Q: The target is a helix-turn-helix domain from Thermoanaerobacter, and the binder is an 84-residue minibinder.

Target sequence: MEERGRLFGIILKAKQGDKEAIEEIIKRFESLIMGSIKDVDEEIKEELRQDLIEIIIKAVKNFKTN

Starting binder: MKEKIKELLDELFERMKEEMGIEVDEEEKEISEEAVEKALNGELKDIDEVRDYLEEEFGEDVDPLTFLSLLIVILGVILILKAQ

Where do they meet?

A: The site is a largely helical, hydrophobic surface that includes target Ile11, Phe29, Leu32, Ile55 and Ala59. The binder covers it mainly with its fourth and first helices. All structures and effects described here come from computational prediction, not measurement. Each mutant is compared with the parent sequence, the best design up to that point.

Q: What does L8V+F67L+I72K do?

A: Predicted affinity decreases sharply, and the binder cannot be placed reliably. Binder Ile72 originally sits against target Phe29, Ile56 and Ala59, while the other two positions hardly meet the target. A buried lysine charge is the likely problem, though this mutant cannot separate the changes.

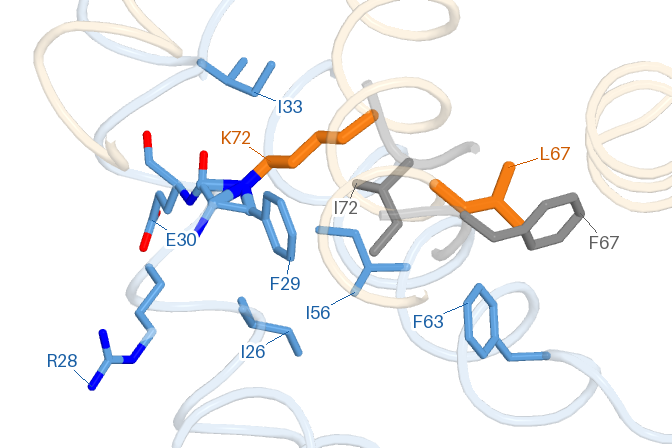
I72K and F67L, with old side chains gray, new ones orange and target residues, including Phe29, Ile56 and Phe63, blue. Here and below, any dashes link polar atoms that lie close in one sampled model; only those that persist from model to model count as bonds in the text.

Q: And R15I, in the first helix?

A: Predicted affinity decreases. Isoleucine still touches target Leu32 and adds Ser31, but its hydrocarbon side chain cannot replace arginine's hydrogen bond to the target Gly35 backbone, which may explain the loss.

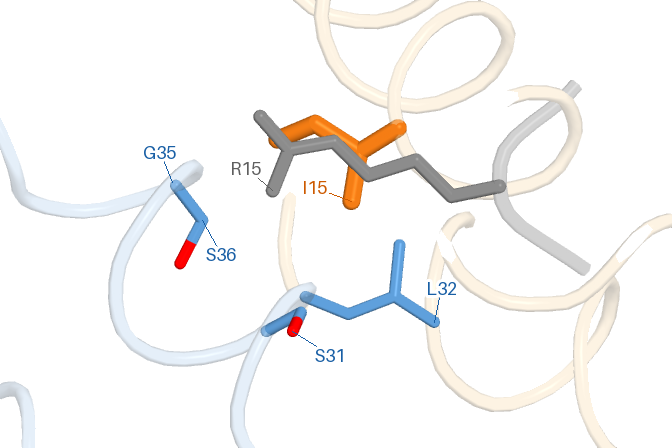
R15I beside target Ser31, Leu32, Gly35 and Ser36.

Q: How does M20D+L68V+L79I fare?

A: It lowers predicted affinity. Aspartate largely gives up methionine's packing against target Leu7, Arg28 and Phe29. The shorter binder Val68 loses target Ala59 and Val60, and binder Ile79 loses target Leu52. Any of these losses could contribute.

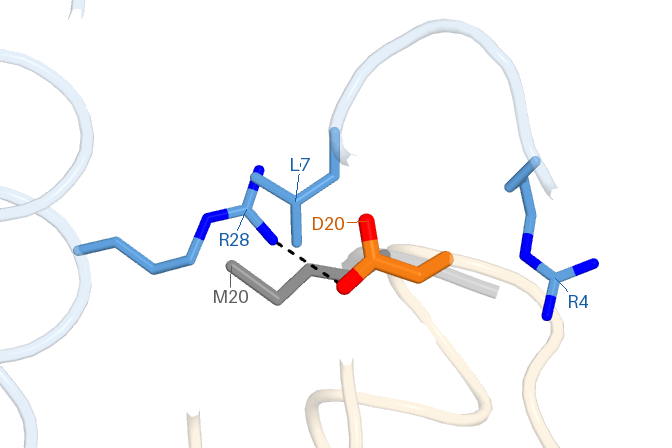
M20D near target Arg4, Leu7 and Arg28, with the old binder overlaid on the new pose.

Q: What about E23Y?

A: Predicted affinity is essentially unchanged, so the parent sequence stays. Neither side chain at this loop position makes a lasting contact with the target.

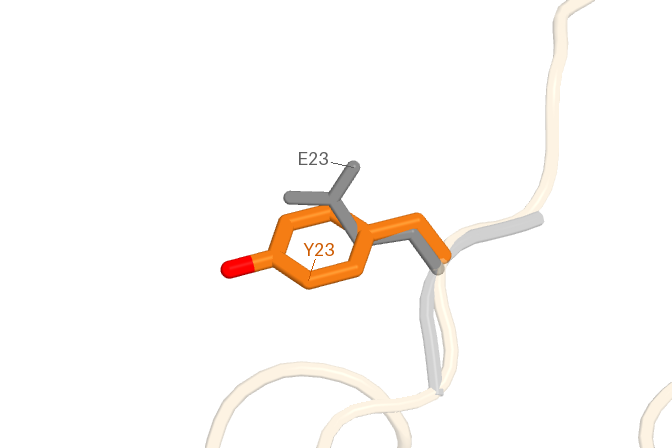
E23Y, with no target residue near enough to draw.

Q: What happens with R51K+L68F+L79F?

A: There is a large decrease in predicted affinity. Binder Lys51 meets target Ala59 and binder Phe68 adds target Phe29, but binder Phe79 loses target Leu48 and Asp51. The binder also shifts, bringing its Glu11 near target Asp39 and its Arg15 near target Lys38. These like charges may repel, but no single change can be blamed.

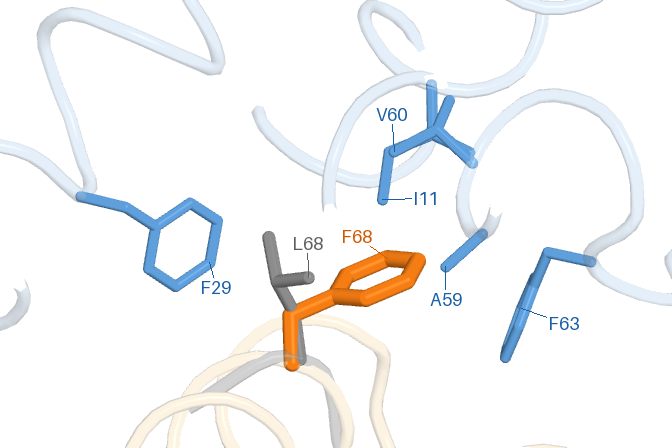
L68F among target Ile11, Phe29 and Phe63, with the old binder overlaid on the new pose.

Q: And D63E?

A: Predicted affinity holds about level, and the change is not kept. Either acidic side chain in this binder loop forms a salt bridge with target Arg4.

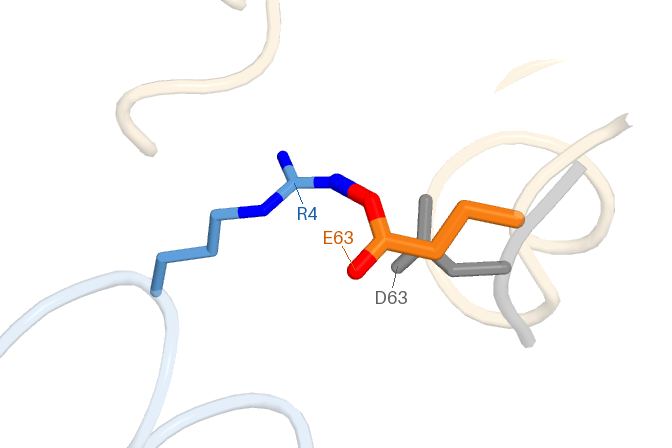
D63E beside target Arg4.

Q: What does I47Y do?

A: Predicted affinity increases, and this mutant becomes the parent sequence. In the binder's third helix, isoleucine rests against target Lys58, whereas tyrosine reaches Ala59 too. The larger ring plausibly covers more of that target helix.

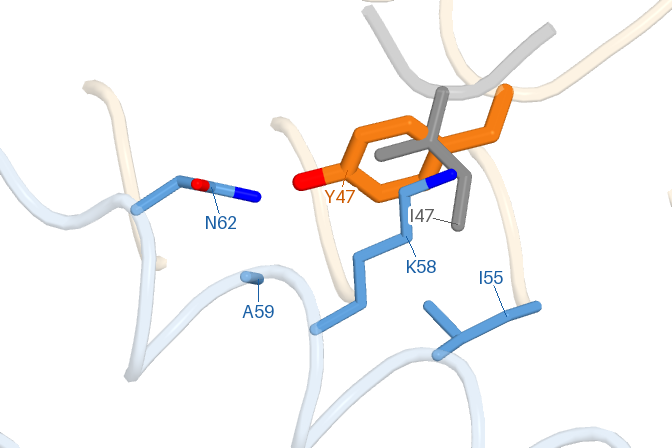
I47Y near target Ile55, Lys58, Ala59 and Asn62.

Q: How about R15L+L68Y+L75M?

A: Predicted affinity decreases steeply. Binder Leu15 loses a hydrogen bond to the target Leu32 backbone, while binder Met75 keeps the contact with target Ile55. Binder Tyr68 leaves target Ile11 and hydrogen bonds to the target Asn62 backbone. Its hydroxyl may draw the ring away from hydrophobic partners, though that effect is not isolated.

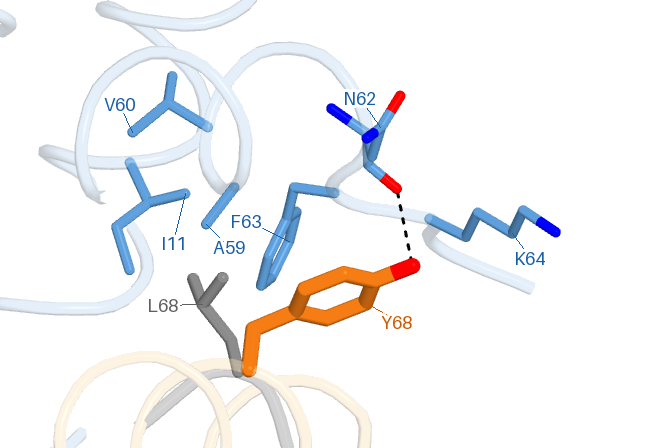
L68Y among target Ile11, Ala59, Asn62 and Phe63.

Q: And I72K alone?

A: Predicted affinity decreases sharply, again with no dependable binding geometry. This change is therefore enough to disrupt the modelled interface. Target Phe29, Ile56 and Ala59 offer nothing to balance a charge, so stripping water from lysine probably costs too much.

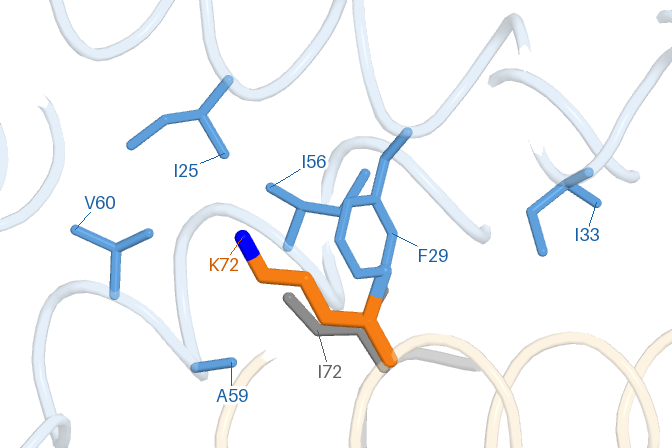
I72K with target Phe29, Ile56, Ala59 and their neighbors.

Q: What comes of M20F+L65P+I72L?

A: The combination decreases predicted affinity. Binder Phe20 and Leu72 keep their predecessors' partners and add contacts, but binder Pro65 loses target Arg4 and Leu7, retaining only Phe8. That lost packing is one possible cause.

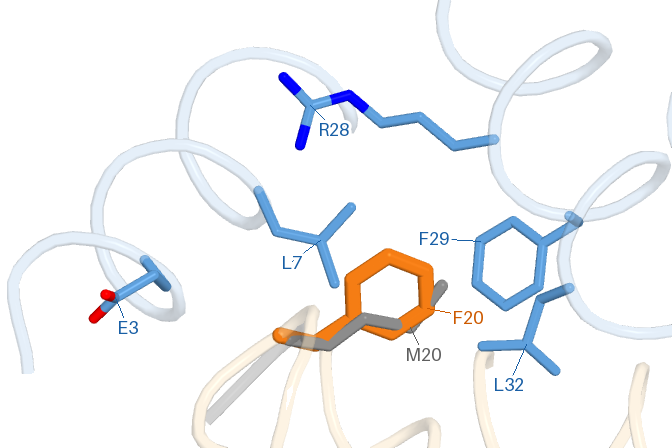
M20F near target Leu7, Arg28, Phe29 and Leu32.

Q: What about P64I?

A: Predicted affinity decreases greatly. Isoleucine keeps target Phe63 and trades Thr65 for Ile11, but the binder moves, and its first helix loses contacts with target Leu7 and Leu32. Proline often suits the start of a helix, and here its rigidity may help position the fourth one.

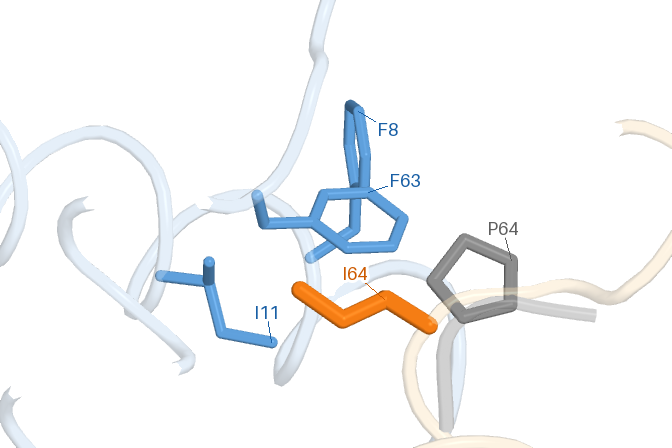
P64I near target Phe8, Ile11 and Phe63, with the old binder overlaid on the new pose.

Q: And L68F alone?

A: Predicted affinity increases, and the change joins I47Y in the parent sequence. Phenylalanine keeps leucine's contacts with target Ile11, Ala59 and Phe63 and adds Ile25, Phe29 and Val60, apparently filling a hydrophobic pocket more completely. Its earlier companions, R51K and L79F, may have masked the benefit, although that mutant also lacked binder Tyr47.

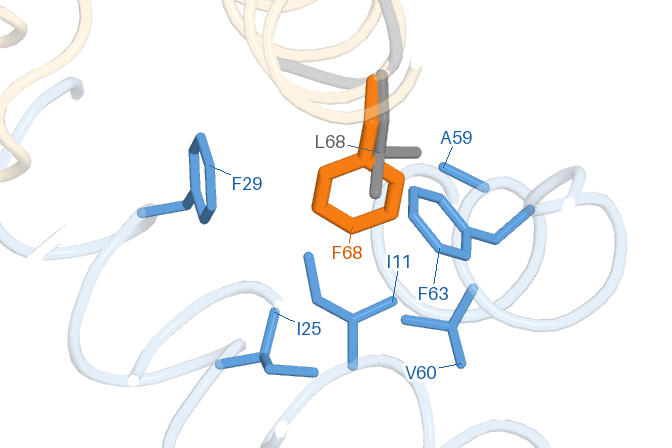
L68F among target Ile11, Ile25, Phe29, Ala59, Val60 and Phe63.

Q: How does E11K+M20Q+G76V fare?

A: It increases predicted affinity, so all three changes are carried forward. Binder Val76 nestles against target Ile33 and Leu48, where glycine offers almost no contact. Binder Gln20 makes a backbone-to-backbone hydrogen bond with target Arg4 and exchanges target Arg28 and Phe29 for Leu32. Binder position 11 only grazes target Ser36 either way. Filling the gap beside glycine is an appealing explanation, but the credit belongs to the set.

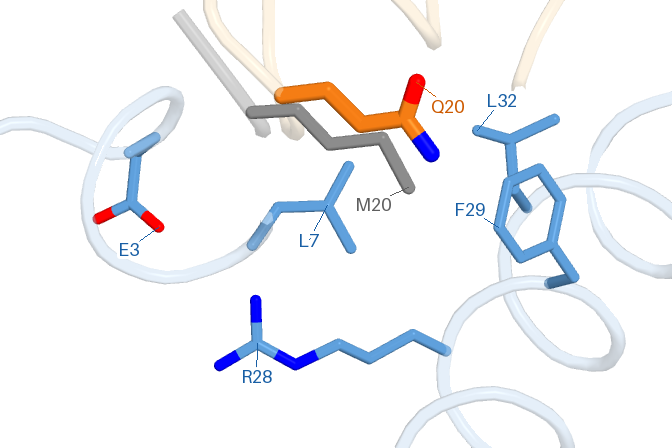
M20Q near target Leu7, Arg28, Phe29 and Leu32.

Q: What does I22A do?

A: Predicted affinity decreases. Binder Ile22 lies in a loop and only brushes target Arg4 and Leu7, and alanine still brushes Arg4. The contacts do not explain this result well.

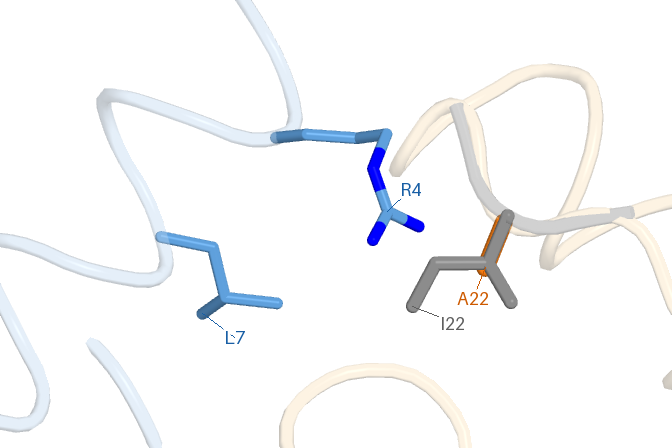
I22A near target Arg4 and Leu7.

Q: And M16F+D63E+F68M?

A: A large decrease in predicted affinity follows. Binder Phe16 gains packing against target Phe29, Leu32 and Ile33, but binder Met68 loses target Ile25, and binder Leu12, Gln20 and Ser69 each lose a contact. D63E keeps its salt bridge and is neutral alone in an earlier mutant, so crowding at 16 or the missing ring at 68 seems more likely responsible.

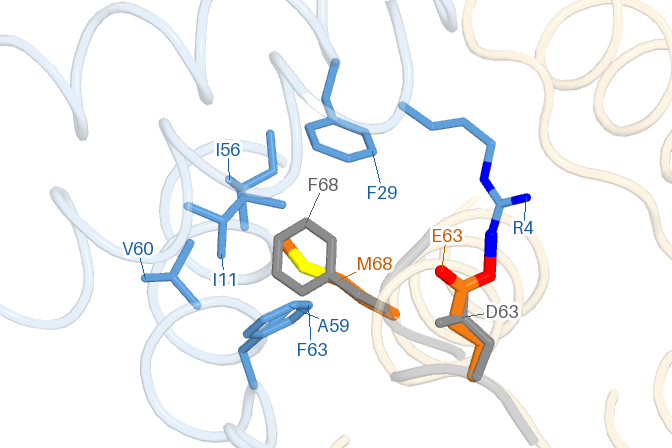
F68M and D63E with target Arg4, Ile11, Phe29 and Phe63.

Q: What happens with Y47E?

A: Predicted affinity stays about the same, and the parent sequence keeps tyrosine. Glutamate loses hydrogen bonds to target Asn62 and the backbone of Lys58 and Ala59. A new salt bridge between binder Asp48 and target Lys58 may compensate.

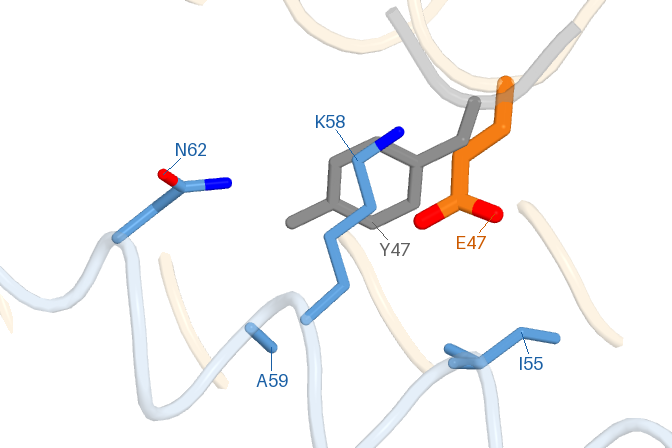
Y47E near target Ile55, Lys58, Ala59 and Asn62.

Q: How about I80T?

A: There is no clear change in predicted affinity, and isoleucine stays. Threonine loosens the packing against target Ile37 and Leu48, suggesting that this contact near the end of the fourth helix contributes little.

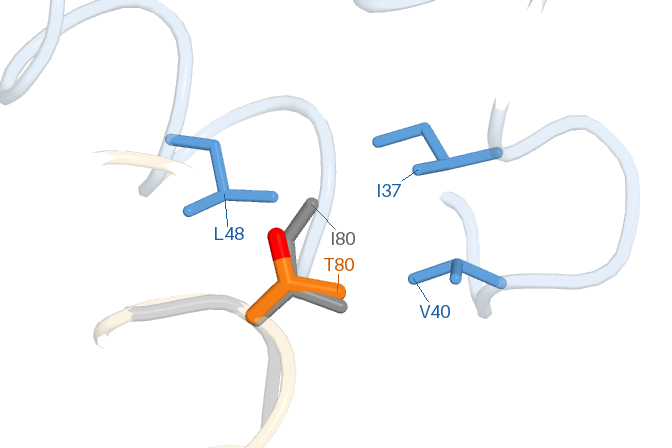
I80T near target Ile37, Val40 and Leu48.

Q: What does R15N+V76P+I80M do?

A: Predicted affinity decreases sharply. Binder Asn15 swaps a hydrogen bond to target Ser31 for bonds to Leu32 and Ser36. Binder Pro76 trades target Leu48 for Ile55, and binder Met80 trades target Ile37 for Val40. Proline lacks the backbone hydrogen bond donor needed mid-helix, so distortion is plausible, though the other changes may contribute.

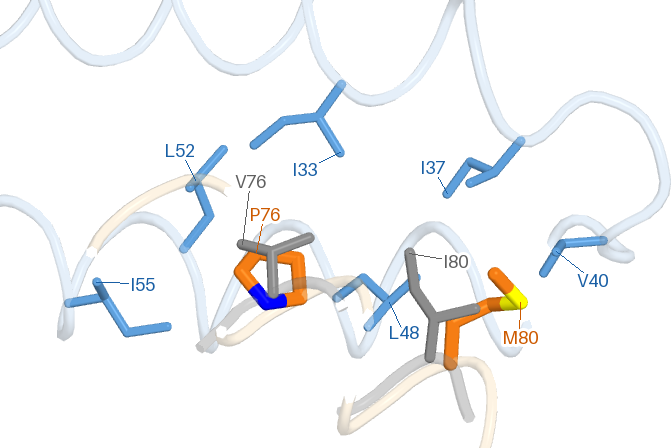
V76P and I80M among target Ile33, Ile37, Val40, Leu48 and Ile55.

Q: Which design is best overall?

A: It is the starting binder with E11K+M20Q+I47Y+L68F+G76V. Its predicted affinity is far higher than at the start, and its interface is modelled with confidence.

Final binder: MKEKIKELLDKLFERMKEEQGIEVDEEEKEISEEAVEKALNGELKDYDEVRDYLEEEFGEDVDPLTFFSLLIVILVVILILKAQ

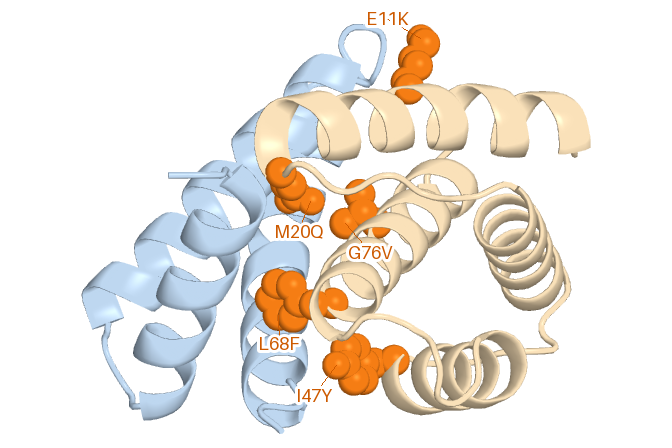
The final complex, with the target pale blue, the binder pale orange and side chains that differ from the start as orange spheres.

Q: What does this target want from a binder?

A: The predictions favor a helix with a closely fitting hydrophobic face. At its center, binder Phe68 reaches the pocket around target Ile11, Ile25 and Phe63, and binder Ile72 supplies a nonpolar side chain against target Phe29 and Ala59. Binder Pro64, Leu65, Leu75, Val76 and Leu79 extend that face, though only Pro64 among them is tested alone.

Around it, the predictions favor binder Arg15 bonding to the target backbone and Ile22 in the nearby loop. Either acid at binder position 63 pairs with target Arg4. Tyrosine is preferred to isoleucine at 47, though glutamate does about as well as tyrosine, and positions 23 and 80 tolerate the changes tried.

They disfavor lysine at 72 and isoleucine at 64 most clearly. With less certainty, because those changes come in combinations, they also argue against proline at 65 or 76 and against valine, methionine or tyrosine at 68.